Client: The target is a DUF5629 domain-containing protein from Pseudomonas, possibly just one domain of it. The site is mostly strands, with neighboring loops, and the binder is a nanobody.

Target sequence: MSRTLIDALEQADMLEVEGLHAFEFDLYEVEADDDIELEVRALEGKQQLCWAFNHAELLAARYDEEQDLWVVTQDGKEYWVRCYDAYGAEGDDA

Starting nanobody: EVQLVESGGGLVQPGGSLRLSCAASGFTLKNRFMSWVRQAPGKGLEWIGEILARGDTNYNPSLKSLVTISRDNSKNTLYLQMNSLRAEDTATYYCTAKYRVLVVGGLDFDYWGQGTTVTVSS

The predicted pose of the binder on its target:
């Protein structure tokens, strides 16, 4: 019934974290709730930034319908994640 | 409570090798970005390298041939292997952790150990 951020990530071709376009992101198979499942890399000017989110953090993420964003809480701070799906709702239209 | 405890420092001869350890508690080491940083006497902080959550490593280009960062997740411990040590490698070596966004090659960390001192001398 409810879509999760993990569901969105599995379909995503591209994502943003905190308004920065990721040039690379990876999803891992995980065994425990605190295992890192998503790692994201983006550039901010000359600096490379890296985020890592565990399974529990991704499952707990909430969807903000108004902004069309996911909100991930990590260690008391919120991170905004936007997923882009290149093959969205058009898949079997004909 | 998060703690990082470095060990393995001491006196070593030029050309020698040394492995430093950093025991982590209060968090699972593999779920954070971990780094090694050093400070020679009278000098500023120098980034040595980092291990990303997925296990990839990045190194300071000037040290890359001399150092290797690894971890043992079963012991929740980070390691720094140093080879071909020189007098200029005399420093206090710090283990660090970042649990939020990491600036690759940066020096902004959430947790620091107390450091372990390495002295390279005849």
């Amino acid at each position: 019934m409810s879509r999760t951020l993990i569901d969105a990530l599995e379909q995503a071709d591209m994502l943003e974290v905190e308004g920065l376009h990721a040039f690379e992101f990876d999803l891992y198979e995980v065994e425990a709730d605190d295992d890192i499942e998503l790692e994201v890399r983006a550039l901010e000017g000359k600096q490379q930034l890296c985020w890592a989110f565990n399974h529990a953090e991704l499952l707990a993420a909430r969807y903000d319908e108004e902004q069309d964003l996911w909100v991930v809480t990590q260690d008391g701070k919120e991170y905004w994640v936007r997923c882009y799906d290149a093959y969205g709702a058009e898949g079997d239209d004909a | 409570e998060v703690q990082l405890v470095e060990s393995g420092g001491g006196l070593v001869q030029p050309g020698g090798s040394l492995r430093l350890s950093c025991a982590a508690s209060g968090f699972t080491l593999k779920n954070r970005f971990m780094s090694w940083v050093r400070q020679a006497p009278g000098k500023g902080l120098e980034w040595i390298g980092e291990i990303l959550a997925r296990g990839d490593t990045n190194y300071n280009p000037s040290l890359k041939s001399l150092v290797t960062i690894s971890r043992d997740n079963s012991k929740n411990t980070l390691y720094l292997q140093m080879n071909s040590l020189r007098a200029e490698d005399t420093a206090t070596y710090y283990c660090t952790a970042k649990y939020r966004v990491l600036v690759v090659g940066g020096l902004d960390f959430d947790y620091w150990g107390q450091g372990t001192t390495v002295t390279v001398s005849s």

How do the two meet?

Consultant: The structures and binding effects here all come from computation rather than measurement. In the binder's CDR1, Lys30 forms a salt bridge with target Asp35, Asn31 hydrogen-bonds to target Asp34, and Phe33 lies against target Cys50, Trp51 and Ala52. CDR2 meets target Tyr28, Ile36, Glu39 and Arg41, while CDR3 runs along the target strand from Gln47 to Trp51. Each variant is made from, and compared with, the best design so far, which I call the template.

Client: What does V104N do in the binder's CDR3?

Consultant: V104N ranks far lower than the template. Binder Val104 rests against target Gln48, and their backbones share a hydrogen bond. With asparagine, the nanobody has no reliable predicted placement. Asparagine could make the same backbone bond, so I infer that valine's side chain matters, perhaps because its branching next to the backbone favors an extended strand.

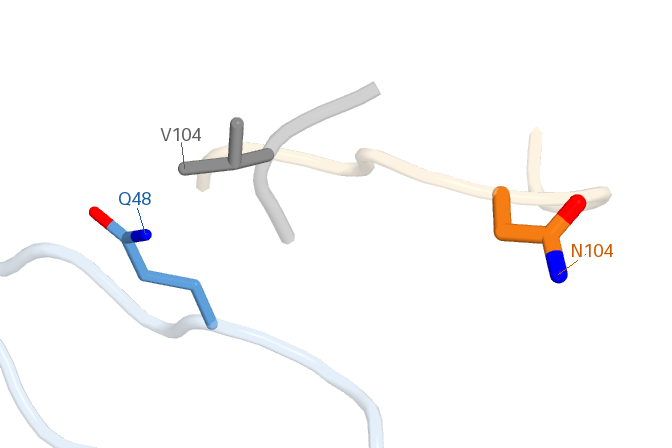
V104N is overlaid on the template's pose beside target Gln48, with the old side chain gray, the new one orange and target residues blue. Throughout, dashed lines are the polar contacts of just the one model drawn; some don't hold up in repeat predictions, and the text doesn't count them.

Client: And R100I, earlier in that loop?

Consultant: R100I is predicted to destabilize the complex greatly. Binder Arg100 only grazes target Cys50, Gln74, Asp75, Lys77 and Tyr79, and the isoleucine variant cannot be placed with confidence. Such faint contacts don't explain so large a loss. Possibly a stiff, branched, nonpolar side chain fits poorly near these mostly polar neighbors.

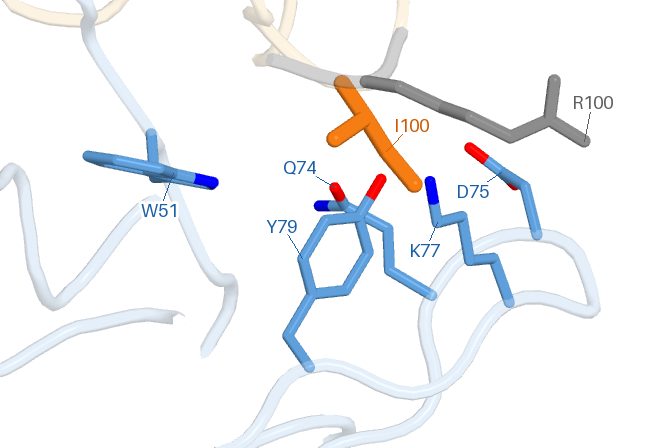
R100I is overlaid on the template's pose near target Trp51, Gln74, Asp75, Lys77 and Tyr79.

Client: How does V103N fare?

Consultant: V103N is far inferior by the score. In the template, binder Val103 sits against target Gln47 and Leu49, whereas the variant has no dependable binding geometry. A polar amide is probably a poor partner for the leucine, since it would give up contact with water and get no hydrogen bond from that side chain in return.

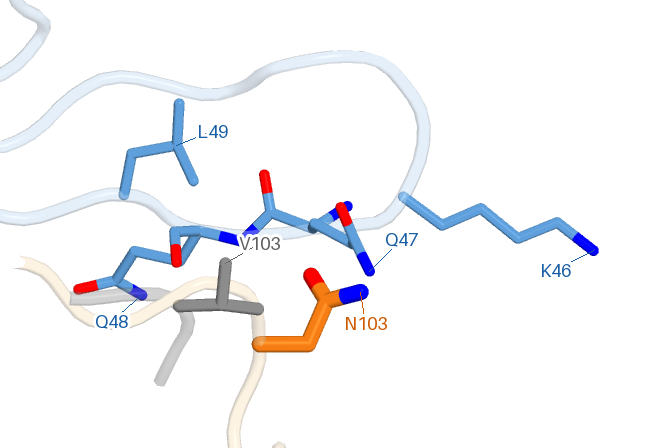
V103N appears on the template's pose with target Lys46, Gln47, Gln48 and Leu49.

Client: What about V104G?

Consultant: V104G is computed to be strongly unfavorable. The model is unsure where this variant sits, so its contacts can't be read. Glycine has no side chain to lay against target Gln48, and its flexibility may make the backbone pairing with that residue more costly to hold.

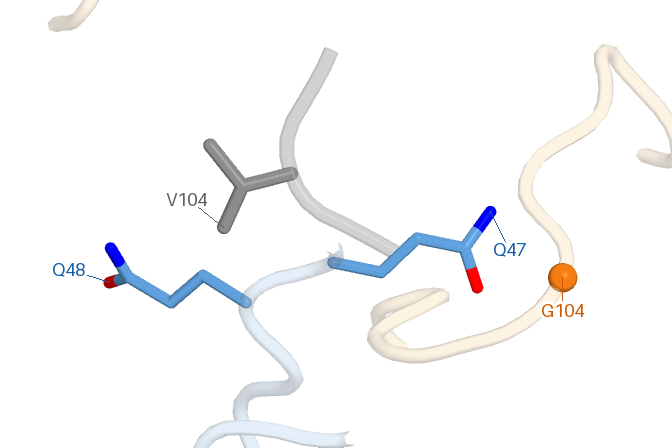
V104G is shown on the template's pose next to target Gln47 and Gln48.

Client: In CDR1, what happens with F33R?

Consultant: F33R is predicted to be highly deleterious. The ring of binder Phe33 covers target Cys50, Trp51 and Ala52, and no trustworthy arrangement emerges with arginine. That largely nonpolar patch likely suits a flat hydrophobic ring much better than a flexible, charged chain.

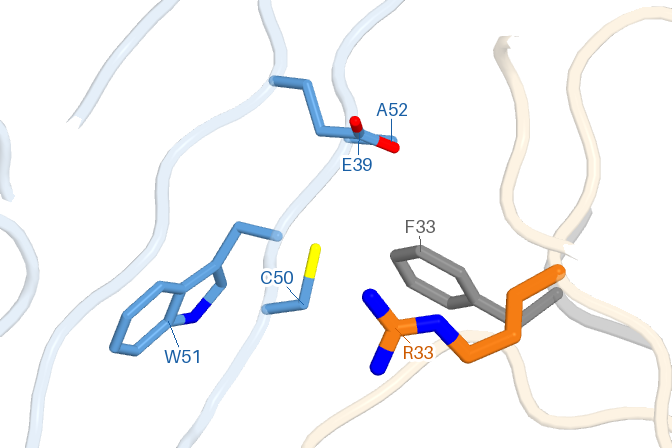
F33R is laid onto the template's pose by target Glu39, Cys50, Trp51 and Ala52.

Client: And L52D in CDR2?

Consultant: L52D ranks much lower. Binder Leu52 makes only glancing contact with target Glu39, Arg41 and Cys50, yet aspartate leaves the docking uncertain. Although it might pair with the arginine, I suspect that a partly buried negative charge near the glutamate costs more than such a pair would return.

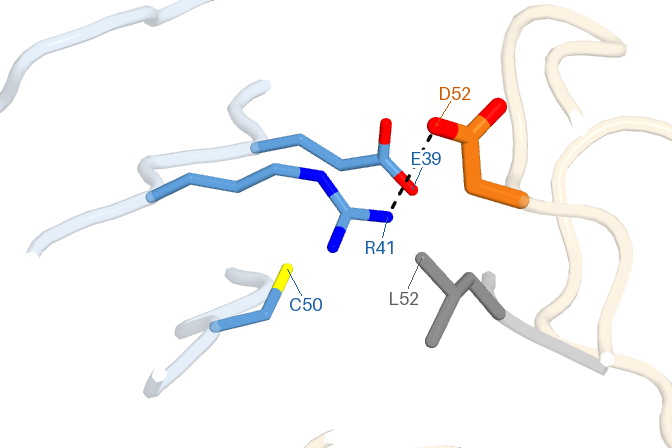
L52D is shown among target Glu39, Arg41 and Cys50.

Client: What does V104H give?

Consultant: V104H is inferior by the score, so the starting design remains the template. Valine's backbone bond and packing with target Gln48 give way to a complex that can't be modelled with assurance. The loss is smaller than with asparagine or glycine, but histidine, too, lacks valine's compact, strand-favoring shape.

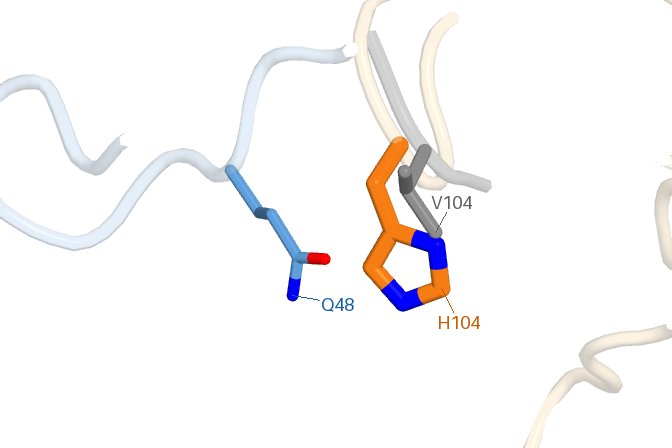
V104H is shown beside target Gln48.

Client: How about A53I in CDR2?

Consultant: A53I is predicted to stabilize the complex, and this variant becomes the template. Binder Ala53 touches target Ile36 and hydrogen-bonds through its backbone to target Glu39. Isoleucine keeps both contacts and adds packing against target Tyr28 and Glu39, which suggests that it fills space alanine leaves empty.

The neighbors adjust as well. Binder Asn31 trades its hydrogen bonds with target Asp34 for bonds to target Asp35 and the Ile36 backbone. Binder Leu52 settles against target Arg41, while binder Arg54 loses its packing against target Glu39.

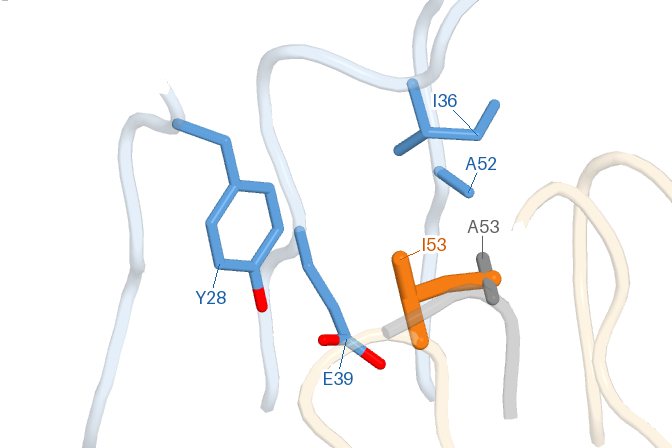
A53I is shown with target Tyr28, Ile36, Glu39 and Ala52.

Client: On that template, what does F33L do?

Consultant: F33L is computed to be very unfavorable. Where phenylalanine lies across target Cys50, Trp51 and Ala52, leucine yields no convincing placement. With arginine also faring badly, the inference is that this position needs the breadth or shape of the aromatic ring, and that hydrophobicity alone is not enough.

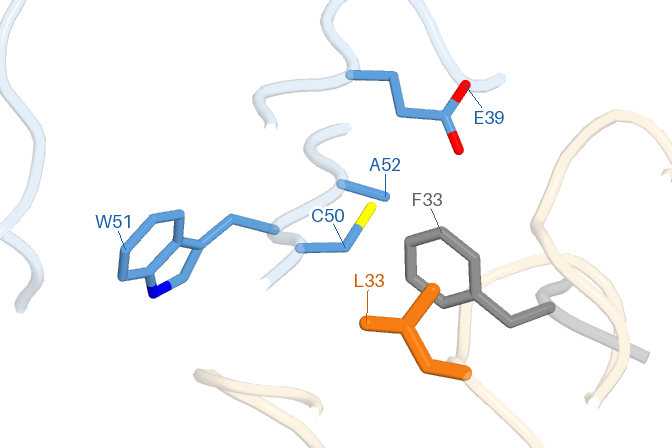
F33L is shown near target Glu39, Cys50, Trp51 and Ala52.

Client: And the mutation I53L?

Consultant: I53L ranks lower, so isoleucine stays. Leucine still contacts target Tyr28, Ile36 and Glu39, but the backbone hydrogen bond to Glu39 is gone. The two side chains are the same size and branch at different points, so accommodating leucine may nudge the binder's backbone out of position.

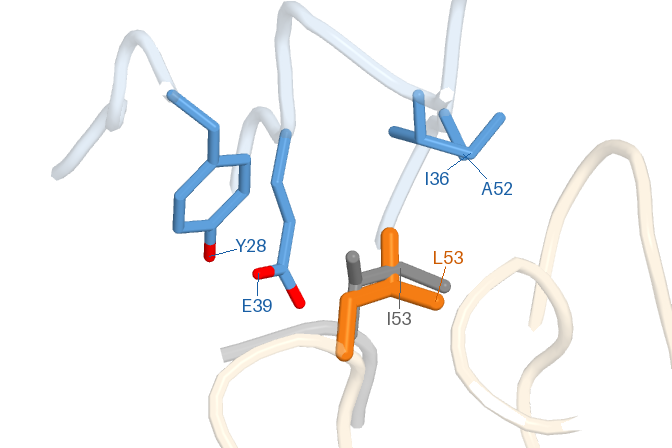
I53L appears alongside target Tyr28, Ile36, Glu39 and Ala52.

Client: What comes of N31R in CDR1?

Consultant: N31R is predicted to destabilize the complex severely. Binder Asn31 nestles against target Asp35 and Ile36, hydrogen-bonding to the first and to the backbone of the second. With arginine, the binding mode is unresolved. A positive charge might seem suited to this acidic loop, but the fit probably depends on the short reach of asparagine's amide.

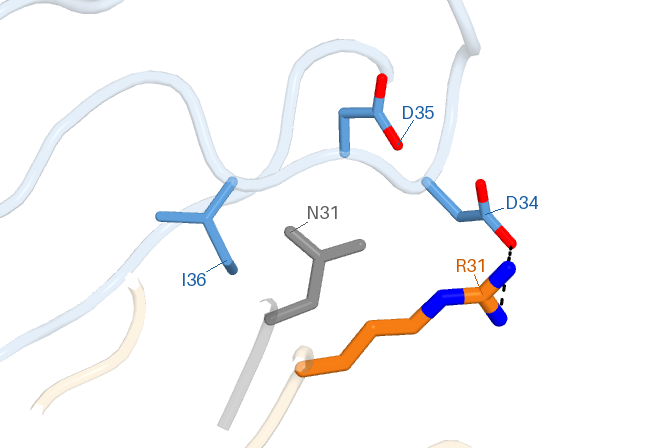
N31R is shown by target Asp34, Asp35 and Ile36.

Client: What about R54S in CDR2?

Consultant: R54S is far superior by the score and is carried into the template. Before the mutation, binder Arg54 forms salt bridges with target Glu24 and Asp26 but lies close to the like charge of target Arg41. Serine gives up those bridges, keeps the backbone hydrogen bonds to target Tyr28 and Glu39, and hydrogen-bonds to Arg41. Removing a bulky positive group from beside that arginine plausibly outweighs the lost bridges.

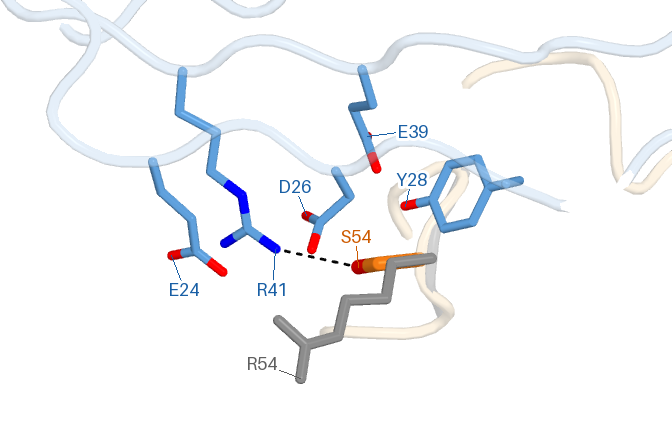
R54S is shown with target Glu24, Asp26, Tyr28, Glu39 and Arg41.

Client: How does L102D in CDR3 turn out?

Consultant: L102D is predicted to be strongly deleterious. Leucine and aspartate both make a backbone-to-backbone hydrogen bond with target Cys50, so the contacts don't account for it. Aspartate's low preference for strands, or the cost of shielding its charge from water, could be responsible.

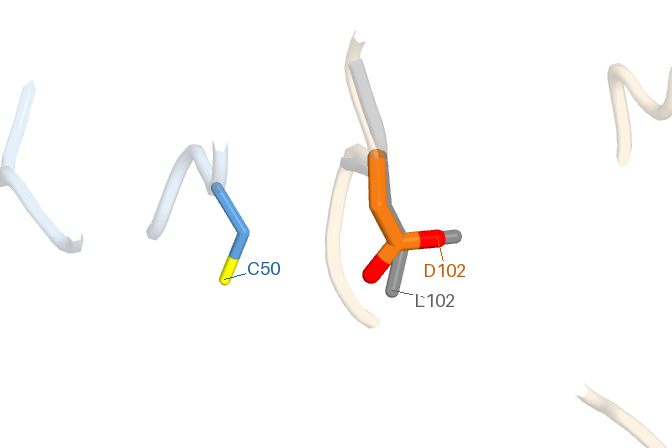
L102D is shown next to target Cys50.

Client: And V104H on the current template?

Consultant: V104H again ranks lower. Here histidine retains both the backbone bond and the packing that valine has with target Gln48, so no lost contact explains the drop. Seeing it on two templates supports the idea that the position prefers valine's shape.

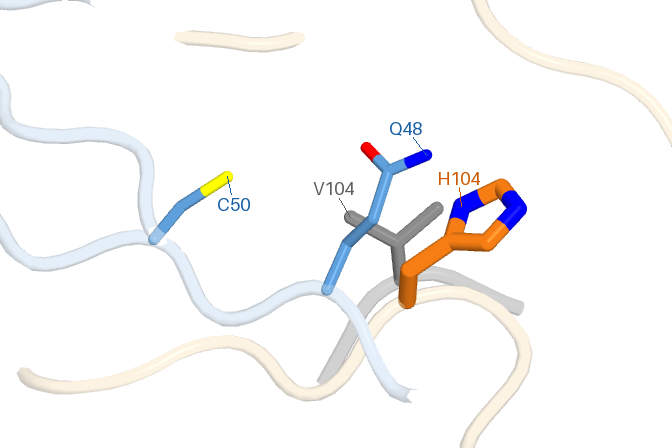
V104H appears with target Gln48 and Cys50.

Client: What does R100G do?

Consultant: R100G is computed to be favorable and joins the template. In the preceding template, binder Arg100 leans on target Gln74 and Asp75, forms a salt bridge with the latter, and pairs backbone to backbone with target Ala52. Glycine keeps only the backbone bond. However, neighboring binder Tyr99 gains hydrogen bonds to target Asn54 and Glu57 and comes to rest against target Gln74. Glycine seems to give the tyrosine room or flexibility, which isoleucine presumably would not.

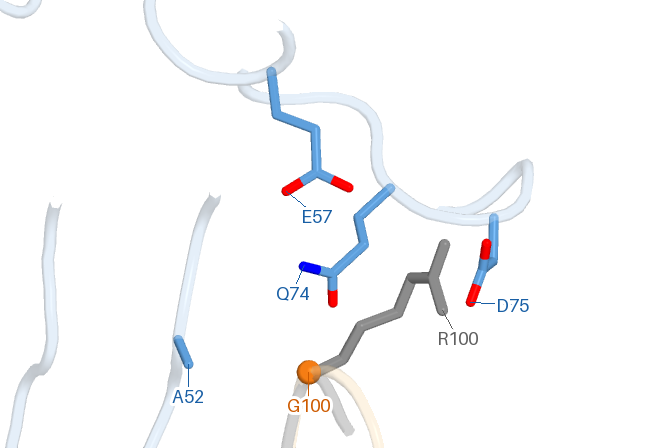
R100G is shown near target Ala52, Glu57, Gln74 and Asp75.

Client: How about T28R in CDR1?

Consultant: T28R is predicted to be neutral, and the template keeps threonine. Binder Thr28 has no persistent contact with the target, and arginine merely brushes target Asp35. An opposite charge at the water-exposed rim probably adds little without a settled pairing.

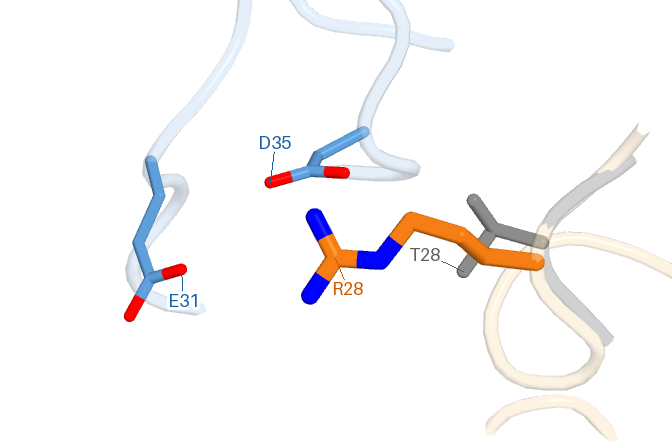
T28R is shown with target Glu31 and Asp35.

Client: And V101I in CDR3?

Consultant: V101I ranks about level with the template, so valine stays. Either side chain lies against target Trp51 and Tyr79. Both are nonpolar and branch next to the backbone, and isoleucine's extra carbon apparently finds little more to cover.

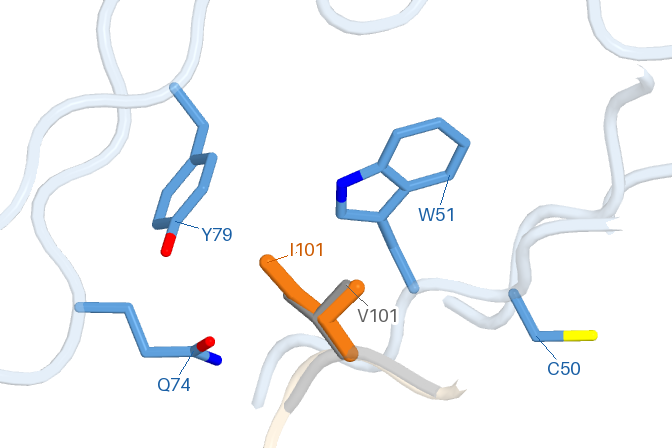
V101I appears among target Cys50, Trp51, Gln74 and Tyr79.

Client: What happens with S54G?

Consultant: S54G is roughly equal by the score, and serine is retained. Glycine preserves the backbone bonds to target Tyr28 and Glu39 but loses the hydrogen bond to target Arg41. That bond therefore looks dispensable, which suggests that the gain from R54S comes mainly from removing arginine.

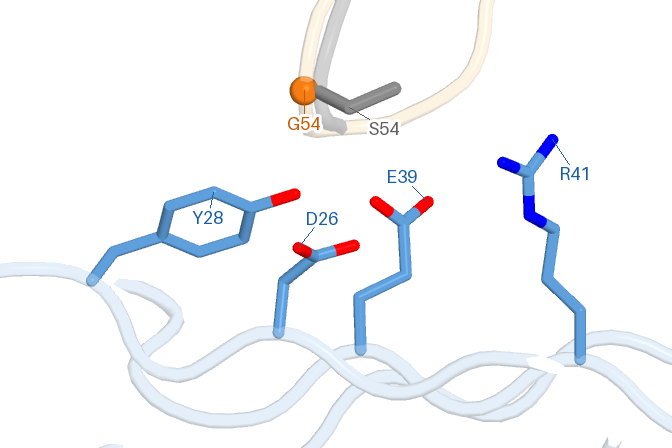
S54G is shown beside target Asp26, Tyr28, Glu39 and Arg41.

Client: And L102I?

Consultant: L102I is computed to be neutral and is not carried forward. The backbone bond to target Cys50 persists, and binder Tyr99 picks up packing against target Glu57 with no evident benefit. Set beside the aspartate result, this suggests that nonpolar character matters here more than exact shape.

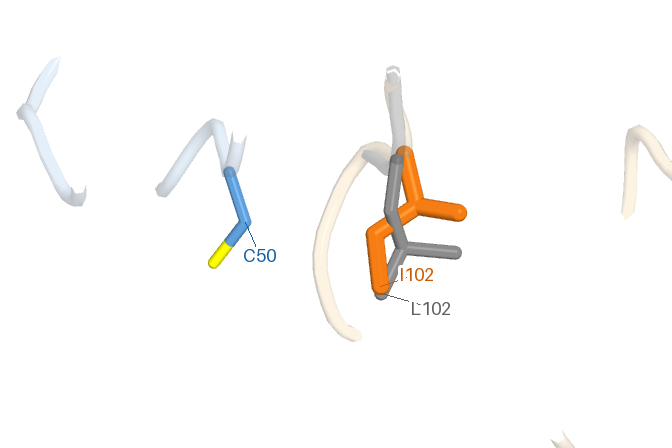
L102I is shown by target Cys50.

Client: Which design is best overall?

Consultant: It is the template carrying A53I, R54S and R100G. It ranks far higher than the start, and its interface is predicted with confidence.

Final nanobody: EVQLVESGGGLVQPGGSLRLSCAASGFTLKNRFMSWVRQAPGKGLEWIGEILISGDTNYNPSLKSLVTISRDNSKNTLYLQMNSLRAEDTATYYCTAKYGVLVVGGLDFDYWGQGTTVTVSS

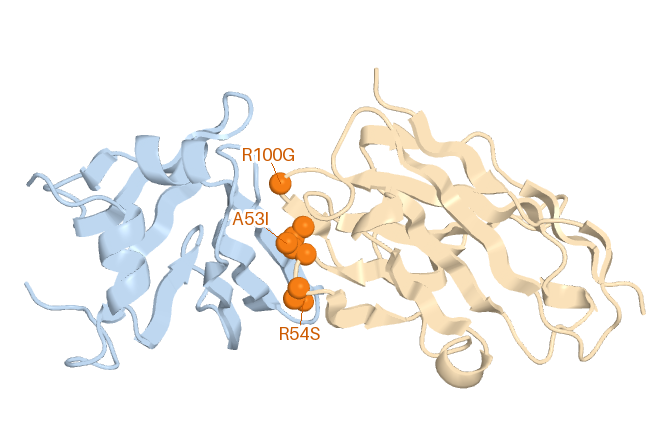
The whole final complex is shown with the target pale blue, the binder pale orange and the mutated positions as orange spheres.

Client: So what does this target want from a binder?

Consultant: The predictions favor a CDR3 that pairs with the target's strand, with binder Gly100, Leu102 and Val104 bonded backbone to backbone with target Ala52, Cys50 and Gln48, respectively. Along that stretch of the binder they favor nonpolar side chains: valine or isoleucine at 101, leucine or isoleucine at 102, and valine at 103 and 104. Glycine at 100 appears to let binder Tyr99 reach target Asn54 and Glu57.

In CDR1 they favor a short amide at 31 and an aromatic ring at 33. In CDR2 they favor leucine at 52, isoleucine at 53 against target Tyr28 and Ile36, and a small, uncharged residue at 54. Binder Lys30 and Asp56 keep salt bridges with target Asp35 and Arg41, though no variant tests their worth.

The predictions argue against arginine at binder positions 31, 33 and 54, aspartate at 52 and 102, leucine at 33 and 53, isoleucine at 100, asparagine at 103, and asparagine, glycine or histidine at 104. Although the site has many acidic residues, they favor close fit and backbone pairing over added positive charge.